Engineer: The target is a DUF2188 domain-containing protein from Erythrobacteraceae, and its sequence is: MHQYCLVTRDAGGKQVAEIEFECLSIAGALDKAKTRLRGSKAELYEDGRPVCSMELVAHTGAWLIGSP

The starting nanobody, numbered sequentially along the chain, is: QVQLVESGGGLVQAGGSLRLACIASGRTFSIDATAWFRQAPGKEREFVAAIVFSDGFLYYGESVKGRFTISRDNAKNTVYLQMNRLKPEDTAVYFCAALLDVDGMPTEESDYDFWGQGTQVTVSS

Computed backbone of the complex, before any changes:
């Protein structure tokens, strides 16, 4: 079980909120994040370490996963 | 219907701590999220923190992250806000709010259907 944090930003880069939750794996954490994120961008941290970036591809519902 | 009552507010020195409680009554099984908002004199109401009961996600505003912790005691229908390392800038009326059906991120004042009366927190320098 790991502690995850998502730092969420709007399209203009302003931080909207930080989301904290626990999950067993990065893959599980990404799945959970997709159900709650409504901003266009987020950064995922695992136990305080950067893991990846997430960006919603406009009008598709798909998420682009990139480097931290 | 859902009724919310805040408690635990008061006067505290900078650097101190307070714990607020939001006690829910009525149709409490219908609540999916509880949040804290605050309003300082002359300012708009600001999101502080939220907990979503169905998935356990905790949400924090940028200004309070690392200092405030939201938690739930389901057996008592109570949500807590632990406020540490308080600053004069945290002085505000703190409101508890409840939301029945979470869709997305529950961080906007307009998302919430039920509100408490508020409790004053004053942080002196």
């Amino acid at each position: 079980m790991h502690q995850y944090c998502l730092v969420t930003r709007d399209a203009g880069g302003k931080q909207v909120a930080e989301i904290e939750f626990e999950c067993l794996s990065i893959a599980g954490a990404l799945d959970k994040a997709k159900t709650r994120l409504r901003g266009s961008k987020a950064e995922l941290y695992e136990d305080g370490r950067p893991v990846c970036s997430m960006e919603l591809v406009a009008h598709t519902g798909a998420w682009l996963i990139g480097s931290p | 219907q859902v009724q919310l009552v805040e408690s635990g507010g008061g006067l505290v020195q900078a650097g101190g701590s307070l714990r607020l409680a939001c006690i829910a009554s009525g149709r409490t099984f219908s609540i999916d999220a509880t949040a804290w908002f605050r309003q300082a004199p002359g300012k708009e109401r600001e999101f502080v923190a939220a907990i979503v009961f169905s998935d356990g996600f905790l949400y924090y505003g940028e200004s309070v992250k690392g200092r405030f912790t939201i938690s739930r005691d389901n057996a008592k229908n109570t949500v807590y806000l632990q406020m540490n390392r308080l600053k004069p800038e945290d002085t505000a009326v703190y409101f508890c709010a409840a939301l029945l059906d979470v869709d997305g991120m529950p961080t906007e004042e307009s998302d919430y259907d039920f509100w408490g009366q508020g409790t004053q927190v004053t942080v002196s320098s």

Analyst: All the structures and changes in binding here come from prediction, not measurement.

Engineer: The first trial pairs p.Ser54Asn in the nanobody's CDR2 with p.Met105Asp in CDR3. What happens?

Analyst: Predicted affinity falls sharply, so the starting design remains the parent. In it, Ser54 only grazes the target's Arg36, while Met105 packs against the target's Thr8, Ile19 and Leu37 and forms a backbone hydrogen bond with Arg36. The variant has no reliable pose. Losing methionine's packing is a plausible cause, but this trial cannot separate the two mutations.

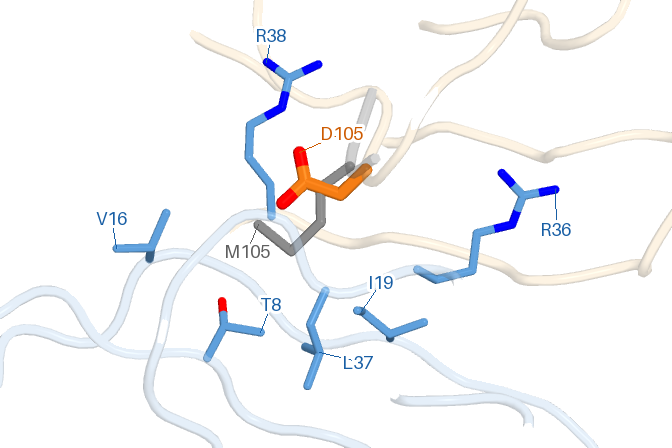
Close-up of p.Met105Asp, with the old side chain gray, the new one orange, and the target's Thr8, Val16, Ile19, Arg36, Leu37 and Arg38 blue. The close-ups each come from a single predicted structure, whose polar contacts are dashed; the text follows the consensus of the predictions, so the two can differ.

Engineer: What about p.Phe57Asp in CDR2 together with p.Gly104Val in CDR3?

Analyst: Predicted affinity is about level, and the parent stays. Phe57 lies against the target's Ile19, Phe21, Lys32 and Arg36. Aspartate keeps the packing on Phe21 and Lys32 and adds a salt bridge to Lys32. Val104, like the glycine, only brushes the target. Elsewhere, the binder's Asp55 gains a salt bridge to Lys32, and its Asp103 and Met105 gain hydrogen bonds involving backbone with Arg36 and Arg38, respectively. Asp103 loses its salt bridge to Arg38. The gains may offset the losses, though neither mutation is isolated.

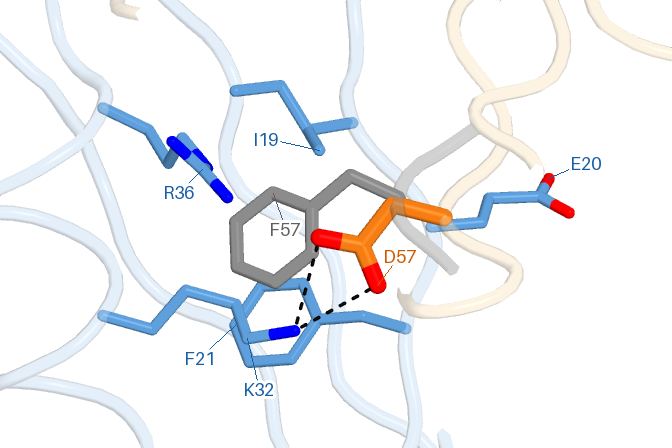
Close-up of p.Phe57Asp with the target's Ile19, Glu20, Phe21, Lys32 and Arg36.

Engineer: And p.Met105Asp by itself?

Analyst: The predicted effect is strongly negative, even with Ser54 untouched. No dependable pose emerges to replace methionine's contacts with the target's Thr8, Ile19 and Leu37. That patch is largely nonpolar, and a short, charged aspartate would probably fill it poorly while paying a price for shedding water.

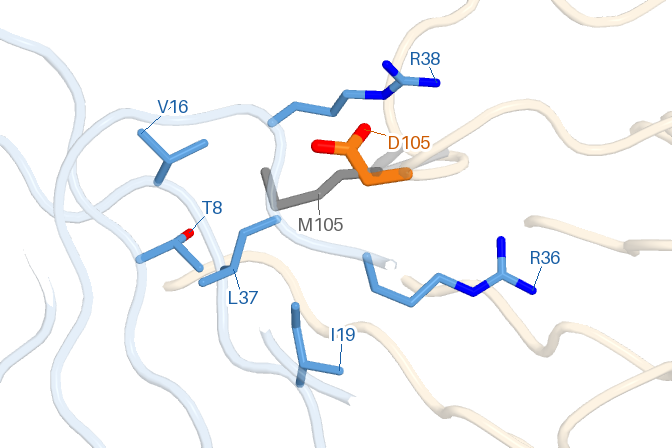
Close-up of p.Met105Asp with the target's Thr8, Val16, Ile19, Arg36, Leu37 and Arg38.

Engineer: How does p.Val102Met, also in CDR3, fare?

Analyst: It comes out behind in the prediction. Methionine packs against the target's Arg36 just as valine does, but the binder's Met105 loses both its contact with Thr8 and its backbone hydrogen bond with Arg36. The longer side chain may shift the loop, so the cost appears a few residues away.

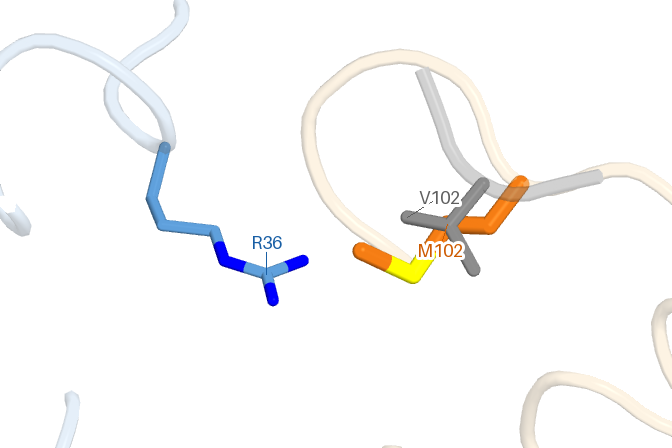
Close-up of p.Val102Met with the target's Arg36.

Engineer: What does p.Met105Glu do?

Analyst: It is predicted to weaken binding greatly. Glutamate keeps the packing on the target's Ile19 and Leu37 and the backbone bond with Arg36. It loses Thr8, but leans on Arg38 and hydrogen-bonds to that residue's backbone. Since it has more reach than aspartate and still does badly, the likely problem is a charge placed against a nonpolar surface.

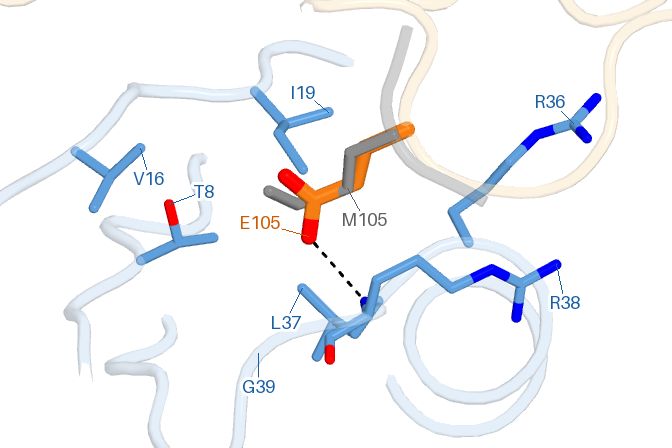
Close-up of p.Met105Glu with the target's Thr8, Val16, Ile19, Arg36, Leu37, Arg38 and Gly39.

Engineer: And p.Val102Gly?

Analyst: Predicted affinity falls. Valine's packing on the target's Arg36 disappears, and glycine makes no lasting contact. The binder's Asp103 loses its salt bridge to Arg38, while Met105 picks up Arg38 but gives up Thr8 and the backbone bond with Arg36. Both replacements at 102 disturb Met105, which suggests that compact, branched valine helps hold CDR3 in position.

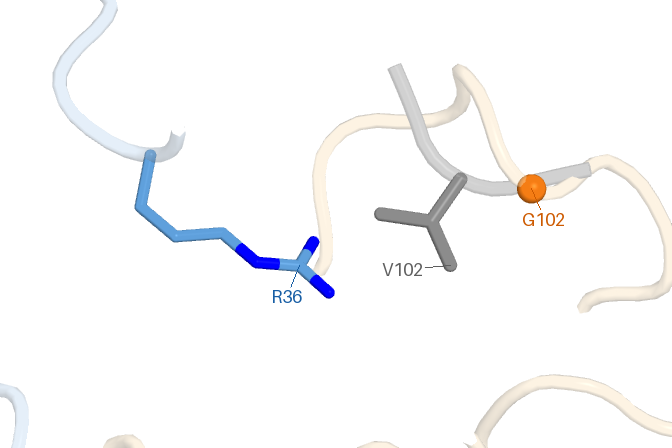
Close-up of p.Val102Gly with the target's Arg36.

Engineer: What comes of p.Val52Tyr in CDR2?

Analyst: It comes out far behind in the prediction. Valine makes only glancing contact with the target's Arg36, and with tyrosine the complex has no trustworthy pose. There may be too little room for an aromatic ring.

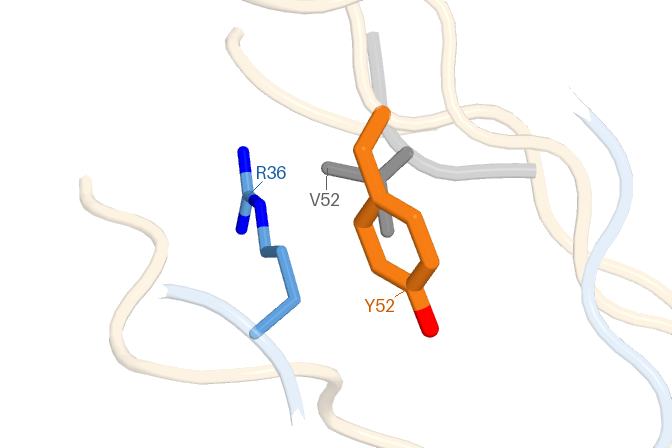
Close-up of p.Val52Tyr with the target's Arg36.

Engineer: How about p.Leu58Gly, further along CDR2?

Analyst: Predicted affinity drops steeply. Leu58 forms a backbone-to-backbone hydrogen bond with Glu20, on a strand of the target, and glycine keeps it, so the contacts don't explain the drop. Glycine's flexibility might make this stretch of the binder less ready to pair with that strand.

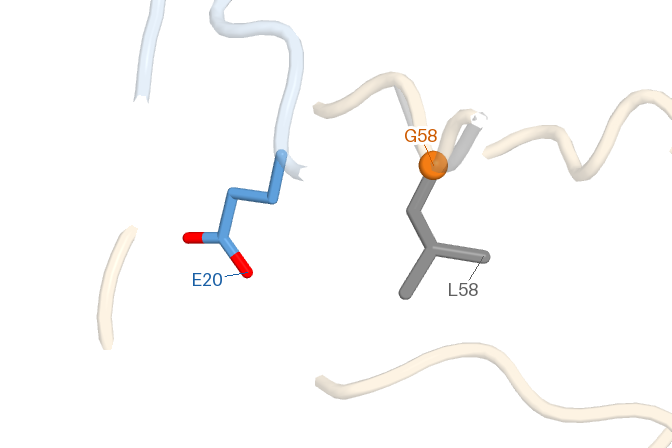
Close-up of p.Leu58Gly with the target's Glu20.

Engineer: What is the effect of p.Gly56Pro in the same loop?

Analyst: Predicted binding is essentially unchanged, and the parent is kept. Glycine just skims the target's Glu20, and proline skims Glu20 and Phe21. This peripheral position seems to accept a rigid residue without benefiting from it.

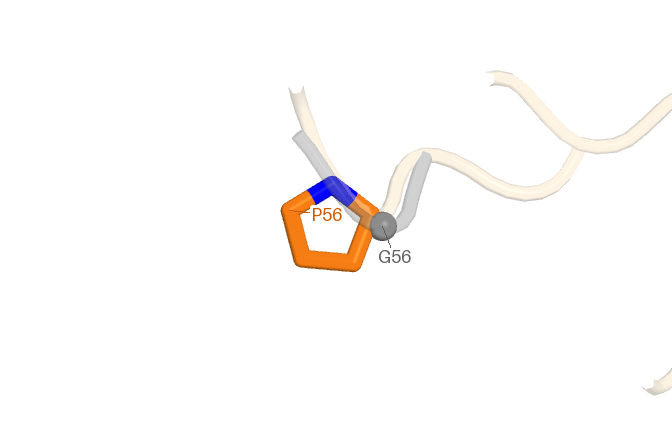
Close-up of p.Gly56Pro, with no target residue near enough to be drawn.

Engineer: Suppose p.Phe57Gly and p.Leu58Gln are made together?

Analyst: The pair is predicted to weaken binding severely, and no reliable pose results. It removes the ring that covers the target's Ile19, Phe21, Lys32 and Arg36, and changes the residue whose backbone pairs with Glu20. Either mutation could be responsible, or both.

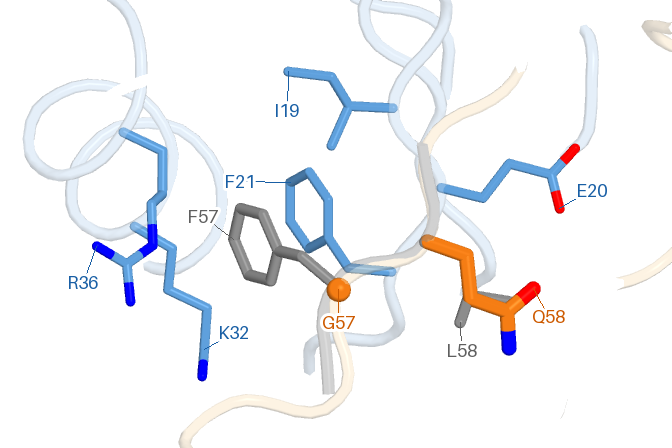
Close-up of p.Phe57Gly and p.Leu58Gln, with the variant laid onto the parent's pose, beside the target's Ile19, Glu20, Phe21, Lys32 and Arg36.

Engineer: What does p.Val52Glu give?

Analyst: Predicted affinity rises, and this variant becomes the parent. Where valine hardly reaches the target's Arg36, glutamate packs against it and forms a salt bridge. A slender, flexible side chain can apparently fit where tyrosine does not, and its negative charge complements the arginine on the target's helix.

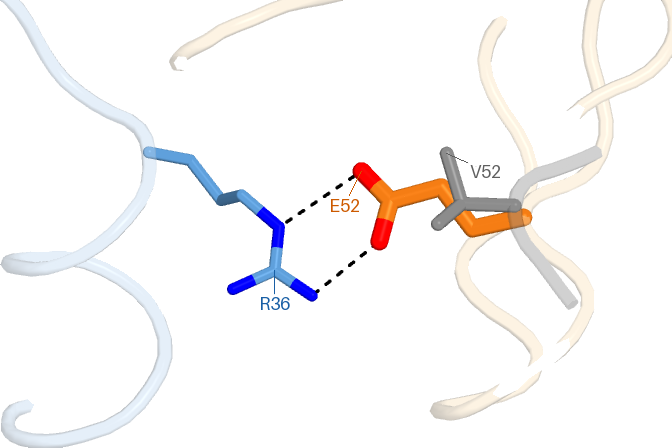
Close-up of p.Val52Glu with the target's Arg36.

Engineer: On that parent, how does p.Tyr59Asp in CDR2 do?

Analyst: It has a large negative predicted effect. Tyr59 rests on the target's Ile19, and the aspartate variant finds no convincing pose. It probably loses useful cover for that hydrophobic side chain, and may also bring a negative charge too close to the target's Glu18.

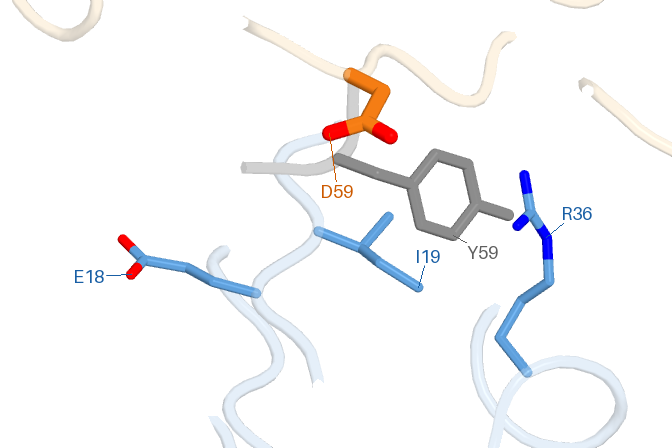
Close-up of p.Tyr59Asp with the target's Glu18, Ile19 and Arg36.

Engineer: And p.Phe57Pro?

Analyst: That is predicted to weaken binding. Phenylalanine's packing on the target's Ile19, Phe21, Lys32 and Arg36 dwindles to light touches. The earlier Asp57 variant, which also carries Val104, retains some packing and adds a salt bridge. Proline does neither, so this position seems to need a side chain that engages the surface.

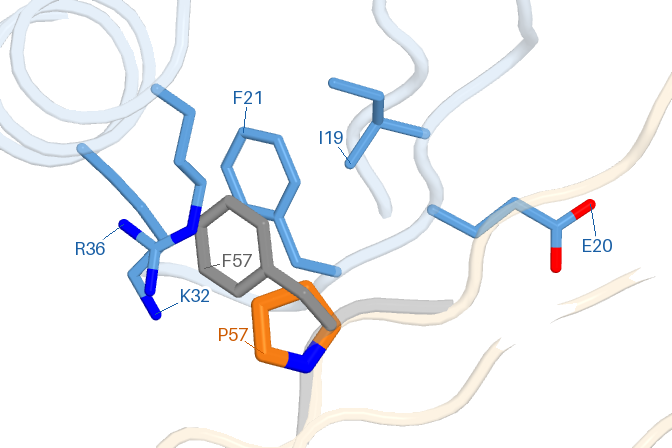
Close-up of p.Phe57Pro with the target's Ile19, Glu20, Phe21, Lys32 and Arg36.

Engineer: Where does p.Leu58Ala land?

Analyst: Far behind the parent in the prediction, without a dependable pose. Leucine's backbone bond with the target's Glu20 needs no particular side chain, yet alanine and glycine both do badly. Flexibility alone therefore looks insufficient as an explanation. Leucine's bulk may support the shape of CDR2, though the contacts don't show this.

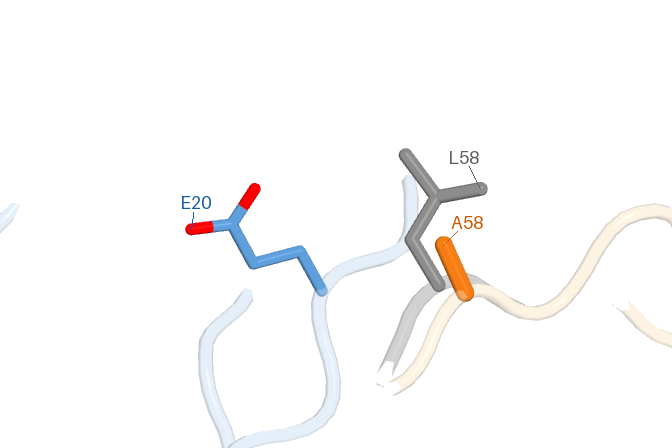
Close-up of p.Leu58Ala with the target's Glu20.

Engineer: What happens with p.Glu52Trp?

Analyst: Predicted affinity falls a long way. The mutation removes the glutamate that packs and pairs with the target's Arg36, and no credible pose remains. Valine is tolerated here without any salt bridge, while tyrosine and tryptophan are not, so crowding probably adds to the loss of charge.

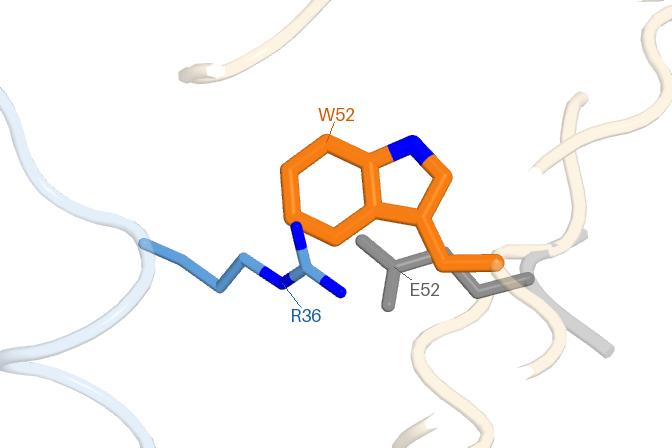
Close-up of p.Glu52Trp with the target's Arg36.

Engineer: How does p.Asp55Gly in CDR2 compare?

Analyst: It comes out ahead in the prediction and is carried forward along with Glu52. Asp55 forms a salt bridge with the target's Arg36, whereas glycine merely grazes Lys32, so the contacts don't account for the gain. With Glu52 already paired to Arg36, a second acid may be redundant, or glycine may let the loop turn more comfortably.

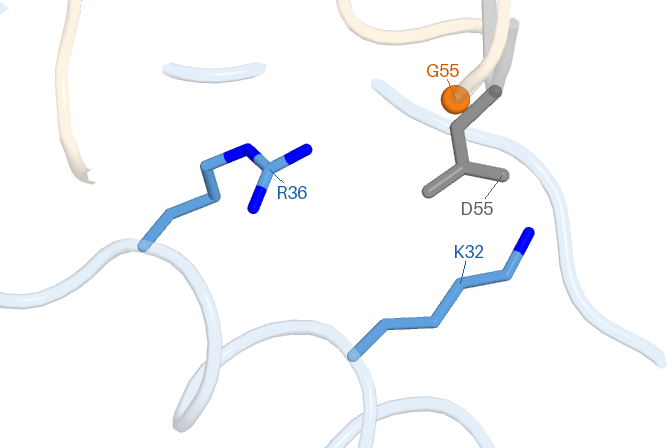
Close-up of p.Asp55Gly with the target's Lys32 and Arg36.

Engineer: What does p.Met105Asp do in this new parent?

Analyst: Its predicted effect is again strongly negative. Methionine here packs on the target's Thr8, Ile19 and Arg36 and keeps the backbone bond with Arg36. Aspartate gives all that up for a salt bridge to Arg38, while the binder's Asp103 loses its own bridge to that residue. Gly55 gains a backbone hydrogen bond to Lys32. In effect, one acid seems to take over another's partner, leaving the lost packing unreplaced.

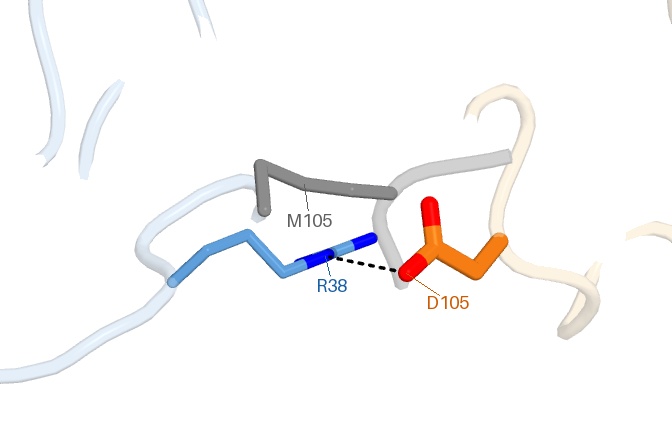
Close-up of p.Met105Asp, with the parent laid onto the new pose, beside the target's Arg38.

Engineer: And p.Thr34Met in CDR1 combined with p.Thr107Val in CDR3?

Analyst: Together they are predicted to strengthen binding, and both are kept. Neither threonine nor methionine at 34 makes steady contact with the target, and valine at 107, like threonine, only brushes the target's Val16 and Ala17. The gains appear elsewhere: the binder's Gly55 makes a backbone hydrogen bond to Lys32, and Val102 packs on Arg36 where it does not in the parent. The more hydrophobic side chains may settle the loops indirectly, but neither mutation can be credited alone.

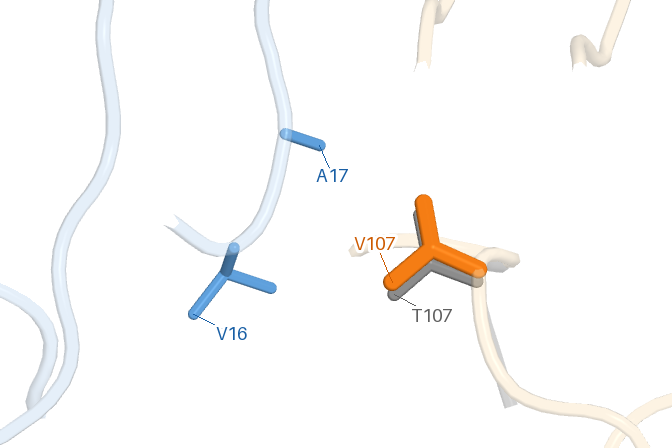
Close-up of p.Thr107Val with the target's Val16 and Ala17.

Engineer: Which design is best overall?

Analyst: The one carrying p.Thr34Met, p.Val52Glu, p.Asp55Gly and p.Thr107Val. Its predicted affinity is far above that of the starting design, and its interface is modelled with confidence. Its sequence is: QVQLVESGGGLVQAGGSLRLACIASGRTFSIDAMAWFRQAPGKEREFVAAIEFSGGFLYYGESVKGRFTISRDNAKNTVYLQMNRLKPEDTAVYFCAALLDVDGMPVEESDYDFWGQGTQVTVSS

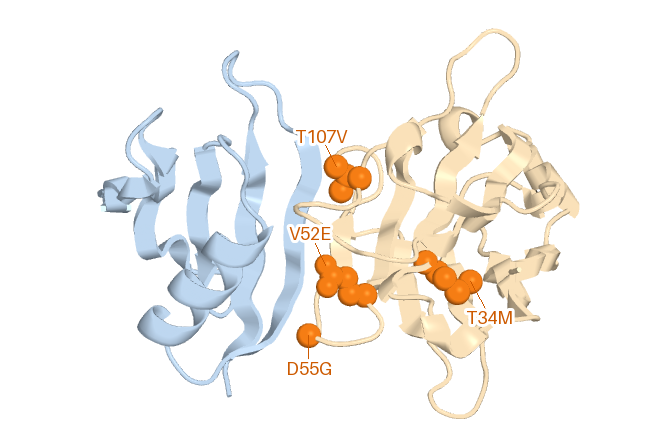
The whole final complex, with the target pale blue, the binder pale orange, and the side chains that differ from the start as orange spheres.

Engineer: So what does this target want from a binder?

Analyst: The predictions favor backbone pairing along its strand, nonpolar cover beside that strand, and carefully placed charges. The binder's Leu58 and Tyr60 pair through their backbones with the target's Glu20 and Glu18, and its framework Lys65 forms salt bridges with both. Phe57, Tyr59 and Met105 converge on the target's Ile19, with Phe57 also covering Phe21 and Lys32, and Met105 reaching Thr8.

The target's Arg36 is the other focus. It takes a salt bridge from the binder's Glu52, hydrogen bonds from Tyr59 and the Met105 backbone, and packing from Phe57, Val102 and Met105. Nearby, the binder's Asp103 pairs with Arg38.

On the binder, the predictions favor a slender acid at 52, glycine at 55 alongside it, leucine at 58, compact valine at 102, and large, mostly nonpolar side chains at 59 and 105. Phenylalanine suits 57, although aspartate is tolerated there in company with Val104. They disfavor aromatic rings at 52, proline at 57, small residues at 58, glycine or methionine at 102, and acids at 59 or 105, even when the acid finds an arginine to pair with.